Scientist: The target is the ribosomal processing cysteine protease Prp, from Bacteria candidate phyla: MVEVFFPRPVGTRLRLKVTGHARADTKGKDPVCAAVSALVQIFLGGMEREVQATVEGIFEEGLCDVQVAVKPSRQAEFTAISRVFRFGFEKLAQDYPSHIRIVN

The starting nanobody, numbered sequentially along its chain, is: QVQLQESGGGLVQAGGSLRLSCAASGNTSNIYLMGWYRQAPGKERELVAGISRGGSAVYADSVKGRFTISRDNAKNTVYLQMNSLKPEDTAVYYCAVDVRKSRGTFQLSKYWGQGTQVTVSS

All structures and outcomes here are computed, and none is measured.

The first step mutates the binder with G55P and D98S. In CDR2, G55 grazes target E56, while CDR3's D98 sits near the like-charged target E60. Is this variant a weaker or stronger predicted partner?

Colleague: Apparently neither, so the starting design stays. P55 makes no steady contact, and S98 only brushes target E60. Removing a like charge should help in principle, but no benefit shows.

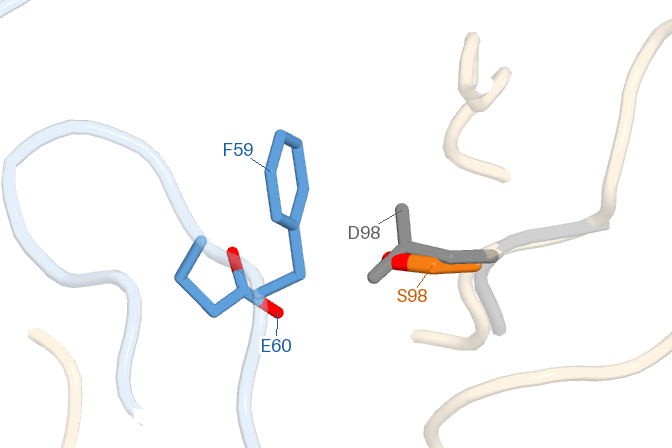
D98S beside target F59 and E60, with the old side chain gray, the new one orange and target residues blue. Each close-up shows one of several predicted models, with close polar atoms joined by dashes; only those that persist from model to model count as bonds in the text.

Scientist: Next, D98S comes with A57S in CDR2, where A57 lightly touches target I58. Would this be a stronger or weaker candidate?

Colleague: Neither; it is predicted to be about equivalent and is not kept. Both serines make only glancing contact, and the repulsion at D98 again seems to cost little.

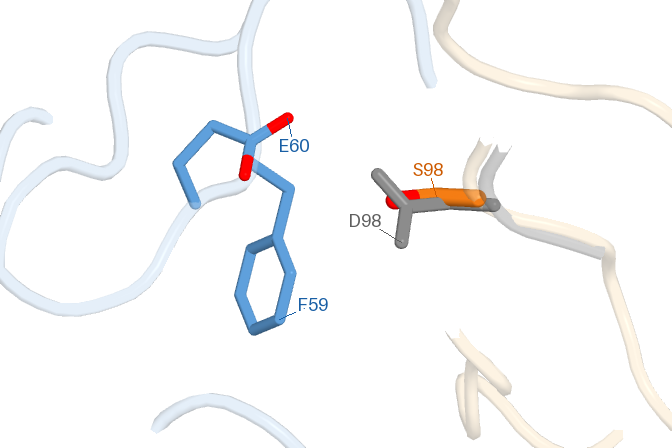
D98S near target F59 and E60.

Scientist: Are A57V and Q107K likely to strengthen binding? A57 grazes target I58, and CDR3's Q107 grazes target Q41.

Colleague: Yes, likely, and this becomes the best design so far. The new side chains remain peripheral, so their own contacts don't explain the gain. It may be indirect: binder Y32 now packs on target G57, T105 packs on target Q41, and F106 forms a backbone-to-backbone hydrogen bond with that glutamine.

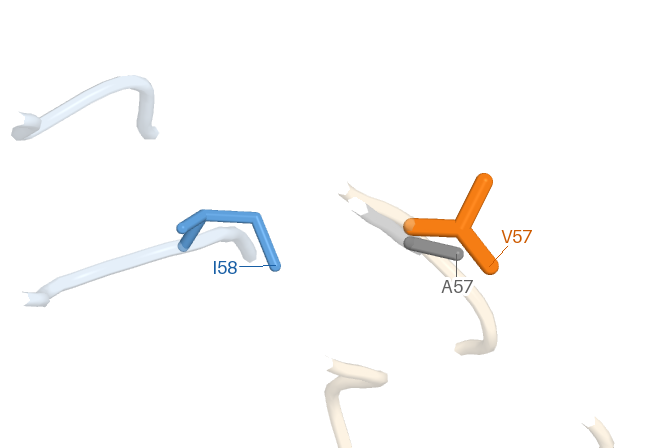
A57V beside target I58.

Scientist: CDR2's V58 rests against target I58 and L63, and CDR3's R100 forms a salt bridge with target E48. After V58W and R100N, does predicted binding go down?

Colleague: Yes, sharply, and no reliable complex emerges. Tryptophan may be too bulky there, and asparagine cannot supply the salt bridge. Either could be responsible.

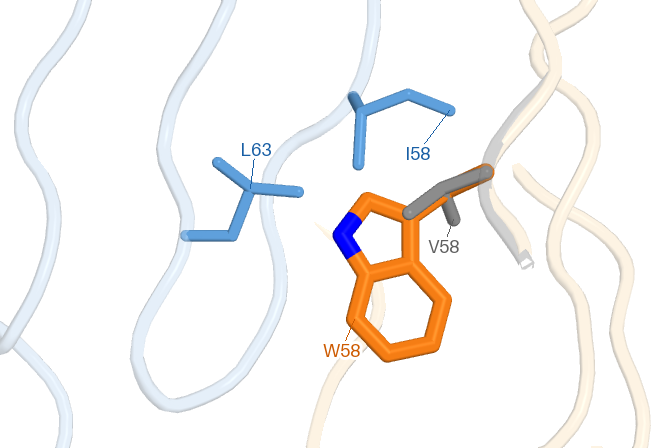
V58W laid onto the earlier design's pose, with target I58 and L63.

Scientist: Now D98Y and L108N. D98 neighbours target E60, and CDR3's L108 packs against target F59. Is this a weaker or stronger partner?

Colleague: Weaker, the predictions suggest, so it is dropped. Y98 packs on target E60, but N108 hardly reaches target F59, and binder L33 also loses its packing there. Less nonpolar cover on that ring may outweigh the hydrogen bonds gained elsewhere.

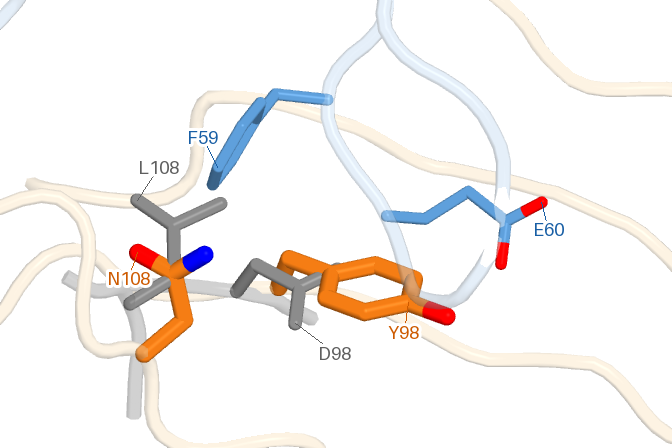
D98Y and L108N with target F59 and E60.

Scientist: CDR1's L33 lies against the target strand at I58, F59 and E60, while CDR2's G50 just brushes target I58. Would L33Q with G50S make a stronger or weaker candidate?

Colleague: Stronger, by prediction, and it is now the best design so far. Q33 still packs on target F59 and E60, adding hydrogen bonds to the F59 backbone and to E60. S50 also packs on and hydrogen-bonds to that glutamate. Small or flexible donors seem to suit this acidic stretch, though the two mutations' shares can't be separated.

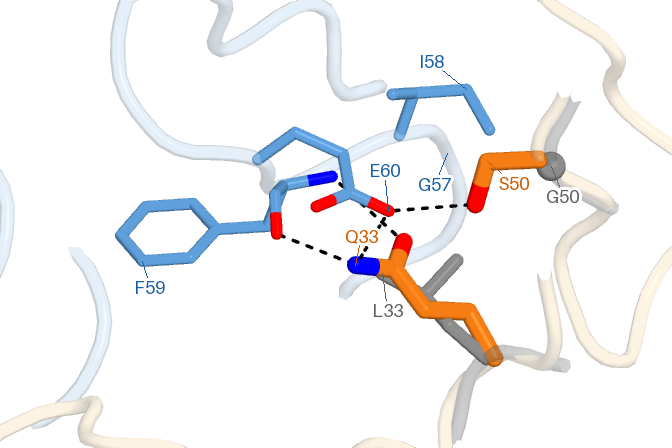
L33Q and G50S along target G57, I58, F59 and E60.

Scientist: Are D98L and T105S likely to strengthen binding? D98 is still near target E60, and CDR3's T105 packs on target Q41.

Colleague: No, they are probably neutral, and neither carries forward. L98 gains packing on target F59, while S105 gives up target Q41 and merely skims G45. Binder Q33 and S50 also lose packing on target E60, so gains and losses may cancel.

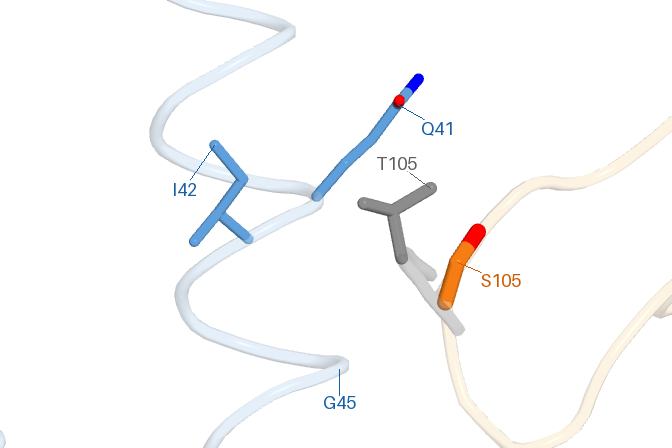
T105S near target Q41, I42 and G45.

Scientist: CDR1's Y32 packs on target G57 and hydrogen-bonds to its backbone, and T105 rests on target Q41. With Y32F and T105R, does predicted binding fall?

Colleague: No, it rises instead, making this the best design so far. F32 loses the hydrogen bond but spreads across target V55, E56 and G57. R105 both packs on and hydrogen-bonds to target Q41. Binder R103 gains a salt bridge with target E48, and binder R53 a backbone hydrogen bond to target E56. A better grip on both strand and helix plausibly explains the joint gain.

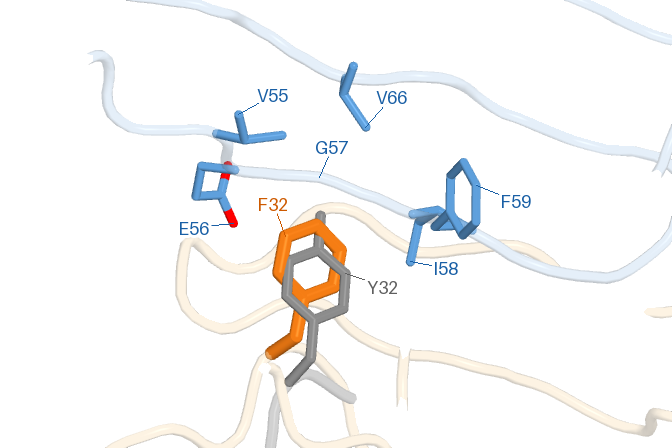
Y32F with target V55, E56, G57, I58, F59 and V66.

Scientist: Next are S56N and L108F. CDR2's S56 grazes target E56 and I58, and L108 packs on target F59. Is the variant a weaker or stronger partner?

Colleague: Weaker, it appears from the modelling, and it is set aside. The mutated positions keep similar contacts, but binder R103 loses its salt bridge, and R105 and F106 lose their hydrogen bonds to target Q41. The larger ring may shift CDR3 on the helix.

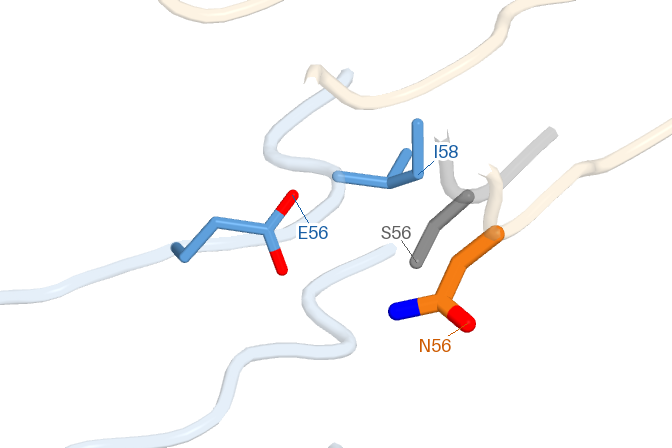
S56N beside target E56 and I58.

Scientist: CDR2's S52 hydrogen-bonds to target E56 and packs on G57, while CDR3's G104 skims target G45. Would S52M with G104K be a stronger or weaker candidate?

Colleague: Far weaker, by prediction, with no convincing bound arrangement. Methionine lacks serine's hydroxyl, and both mutations put long side chains where there may be little room.

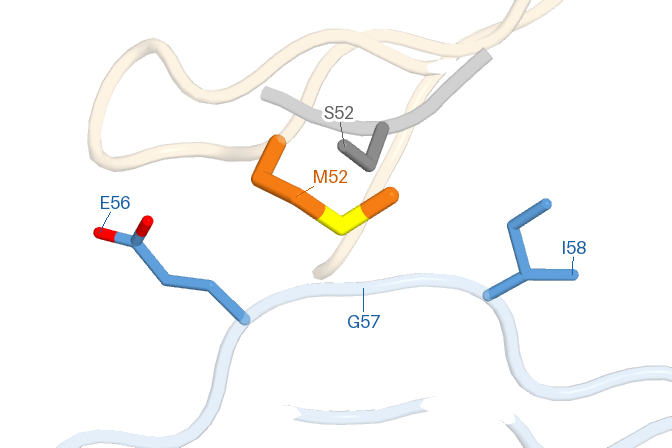
S52M with target E56, G57 and I58.

Scientist: Are S52R and F106L likely to strengthen binding? S52 holds target E56 and G57. Besides its backbone bond, CDR3's F106 packs on target Q41, L44, E48, V55 and F59.

Colleague: No, they probably weaken it greatly, and the binder finds no dependable position. Arginine could complement target E56 in charge but may not fit. Leucine may be too small to bridge helix and strand as phenylalanine does.

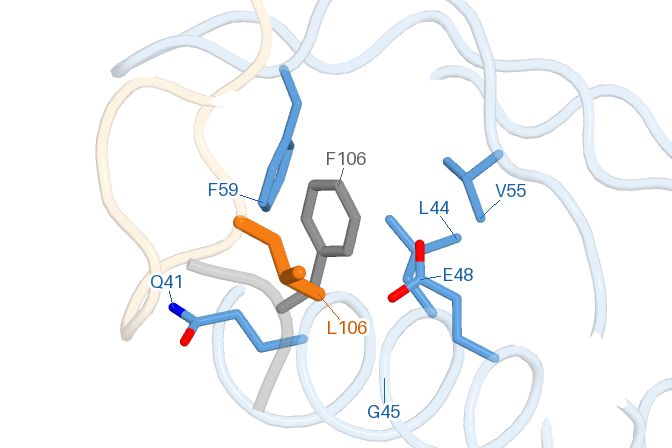
F106L among target Q41, L44, G45, E48, V55 and F59.

Scientist: F32 covers target V55 to G57, and F106 spans helix and strand. After F32L and F106D, does predicted binding drop?

Colleague: Yes, steeply, leaving no trustworthy complex. Both aromatic rings are gone, and aspartate would bring a negative charge into a largely nonpolar site beside target E48.

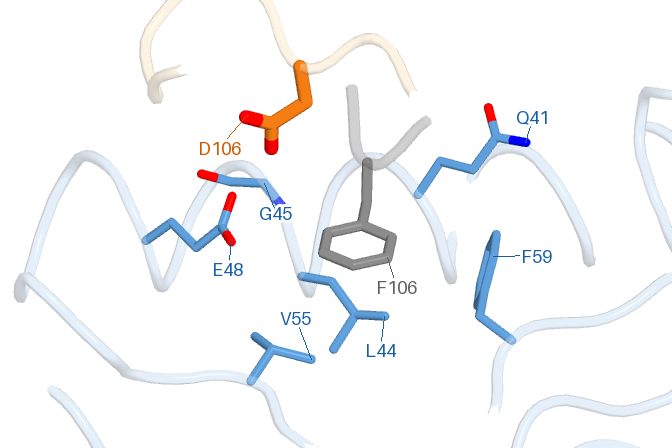
F106D laid onto the earlier design's pose, with target Q41, L44, E48, V55 and F59.

Scientist: What about R100G and F106R? R100 pairs with target E48, and F106 packs on target L44, V55 and F59, among others. Weaker or stronger?

Colleague: Much weaker, it appears, again without a credible predicted pose. Glycine removes the salt bridge, and arginine probably suits those nonpolar neighbours poorly. Each F106 replacement fares badly, suggesting the ring matters, although each comes with a second mutation.

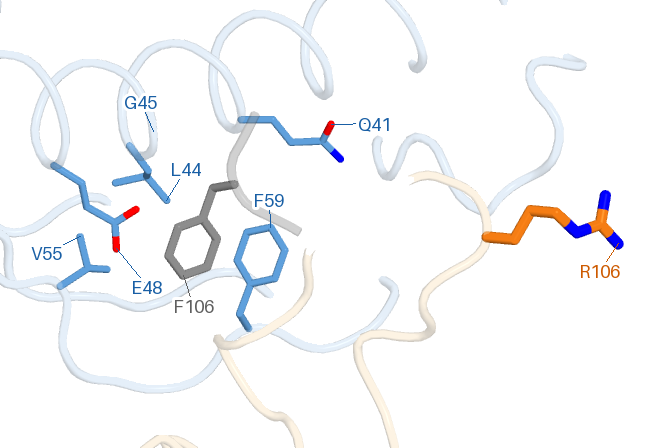
F106R laid onto the earlier design's pose, with target Q41, L44, E48, V55 and F59.

Scientist: Q33 hydrogen-bonds to target F59's backbone and to E60, and CDR3's R103 pairs with target E48. Would Q33V with R103H be a stronger or weaker candidate?

Colleague: Far weaker, the predictions indicate. V33 only skims the strand, H103 has no steady contact, and binder L47 and S50 lose packing on target E60. The cost probably comes from losing polar contacts on both strand and helix.

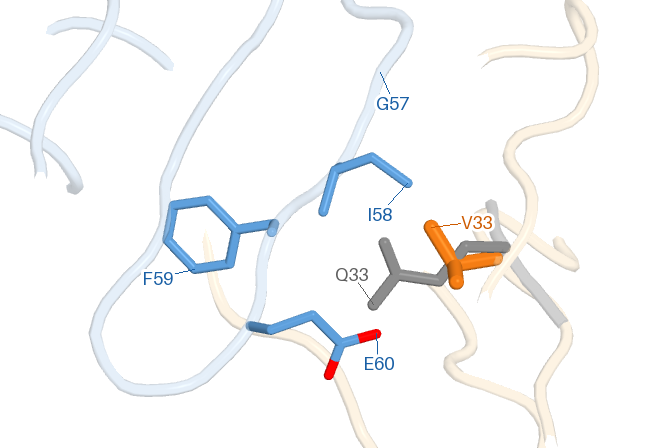
Q33V along target G57, I58, F59 and E60.

Scientist: Are S50D and G104Y likely to strengthen binding? S50 hydrogen-bonds to target E60, and G104 lies lightly against target G45.

Colleague: No, they probably weaken it severely, and no reliable pose remains. Aspartate could repel target E60, while tyrosine, like lysine earlier, may crowd the helix.

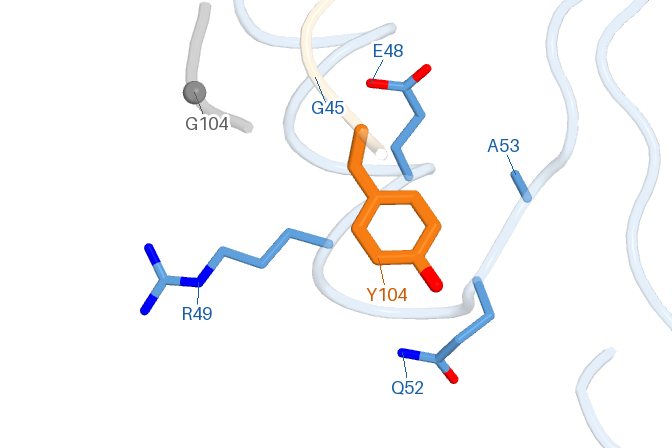
G104Y laid onto the earlier design's pose, with target G45, E48, R49, Q52 and A53.

Scientist: The backbone of CDR2's G54 hydrogen-bonds to target E56, and CDR3's K110 forms a salt bridge with target E60. After G54N and K110V, does predicted binding go down?

Colleague: Yes, it goes down. N54 only packs on target E56, binder S52 and R53 lose their hydrogen bonds there, and V110 has no steady contact. Binder R103's salt bridge also disappears. Looser holds on all three target glutamates probably account for it.

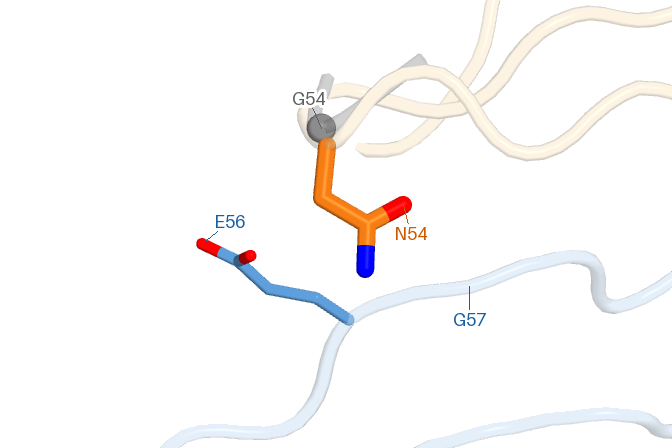
G54N beside target E56 and G57.

Scientist: Which design is best overall, and what does this target want?

Colleague: The best carries Y32F, L33Q, G50S, A57V, T105R and Q107K. It is predicted to bind far better than the start, with a confidently modelled interface: QVQLQESGGGLVQAGGSLRLSCAASGNTSNIFQMGWYRQAPGKERELVASISRGGSVVYADSVKGRFTISRDNAKNTVYLQMNSLKPEDTAVYYCAVDVRKSRGRFKLSKYWGQGTQVTVSS

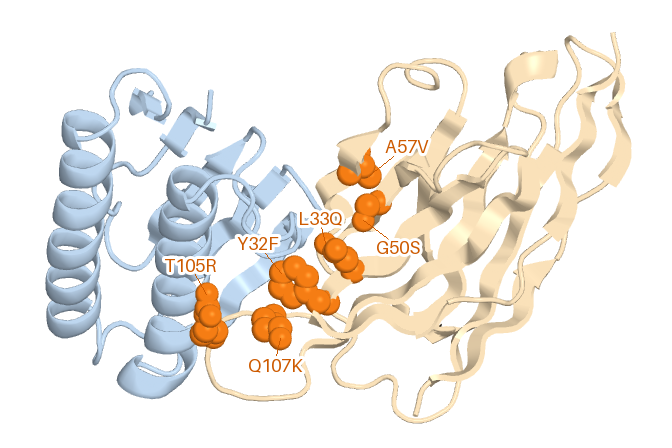
The final complex, with the target pale blue, the binder pale orange and side chains that differ from the start as orange spheres.

Colleague: Mutations come in pairs, so individual preferences are inferences. The predictions favor an aromatic F106 between the target's helix and strand, F32 along target V55 to G57, and a moderately sized nonpolar L108 on target F59.

They also favor donors and positive charges around the target's glutamates. Binder Q33, Y37, S50 and K110 engage E60; binder S52 and the backbones of R53 and G54 hold E56; and binder R100 and R103 pair with E48. Binder R105 adds a hydrogen bond to target Q41.

Binder position 98 appears tolerant. The predictions argue against bulk at binder positions 52, 58 and 104, an acid at 50, and giving up the salt bridges or the ring at 106.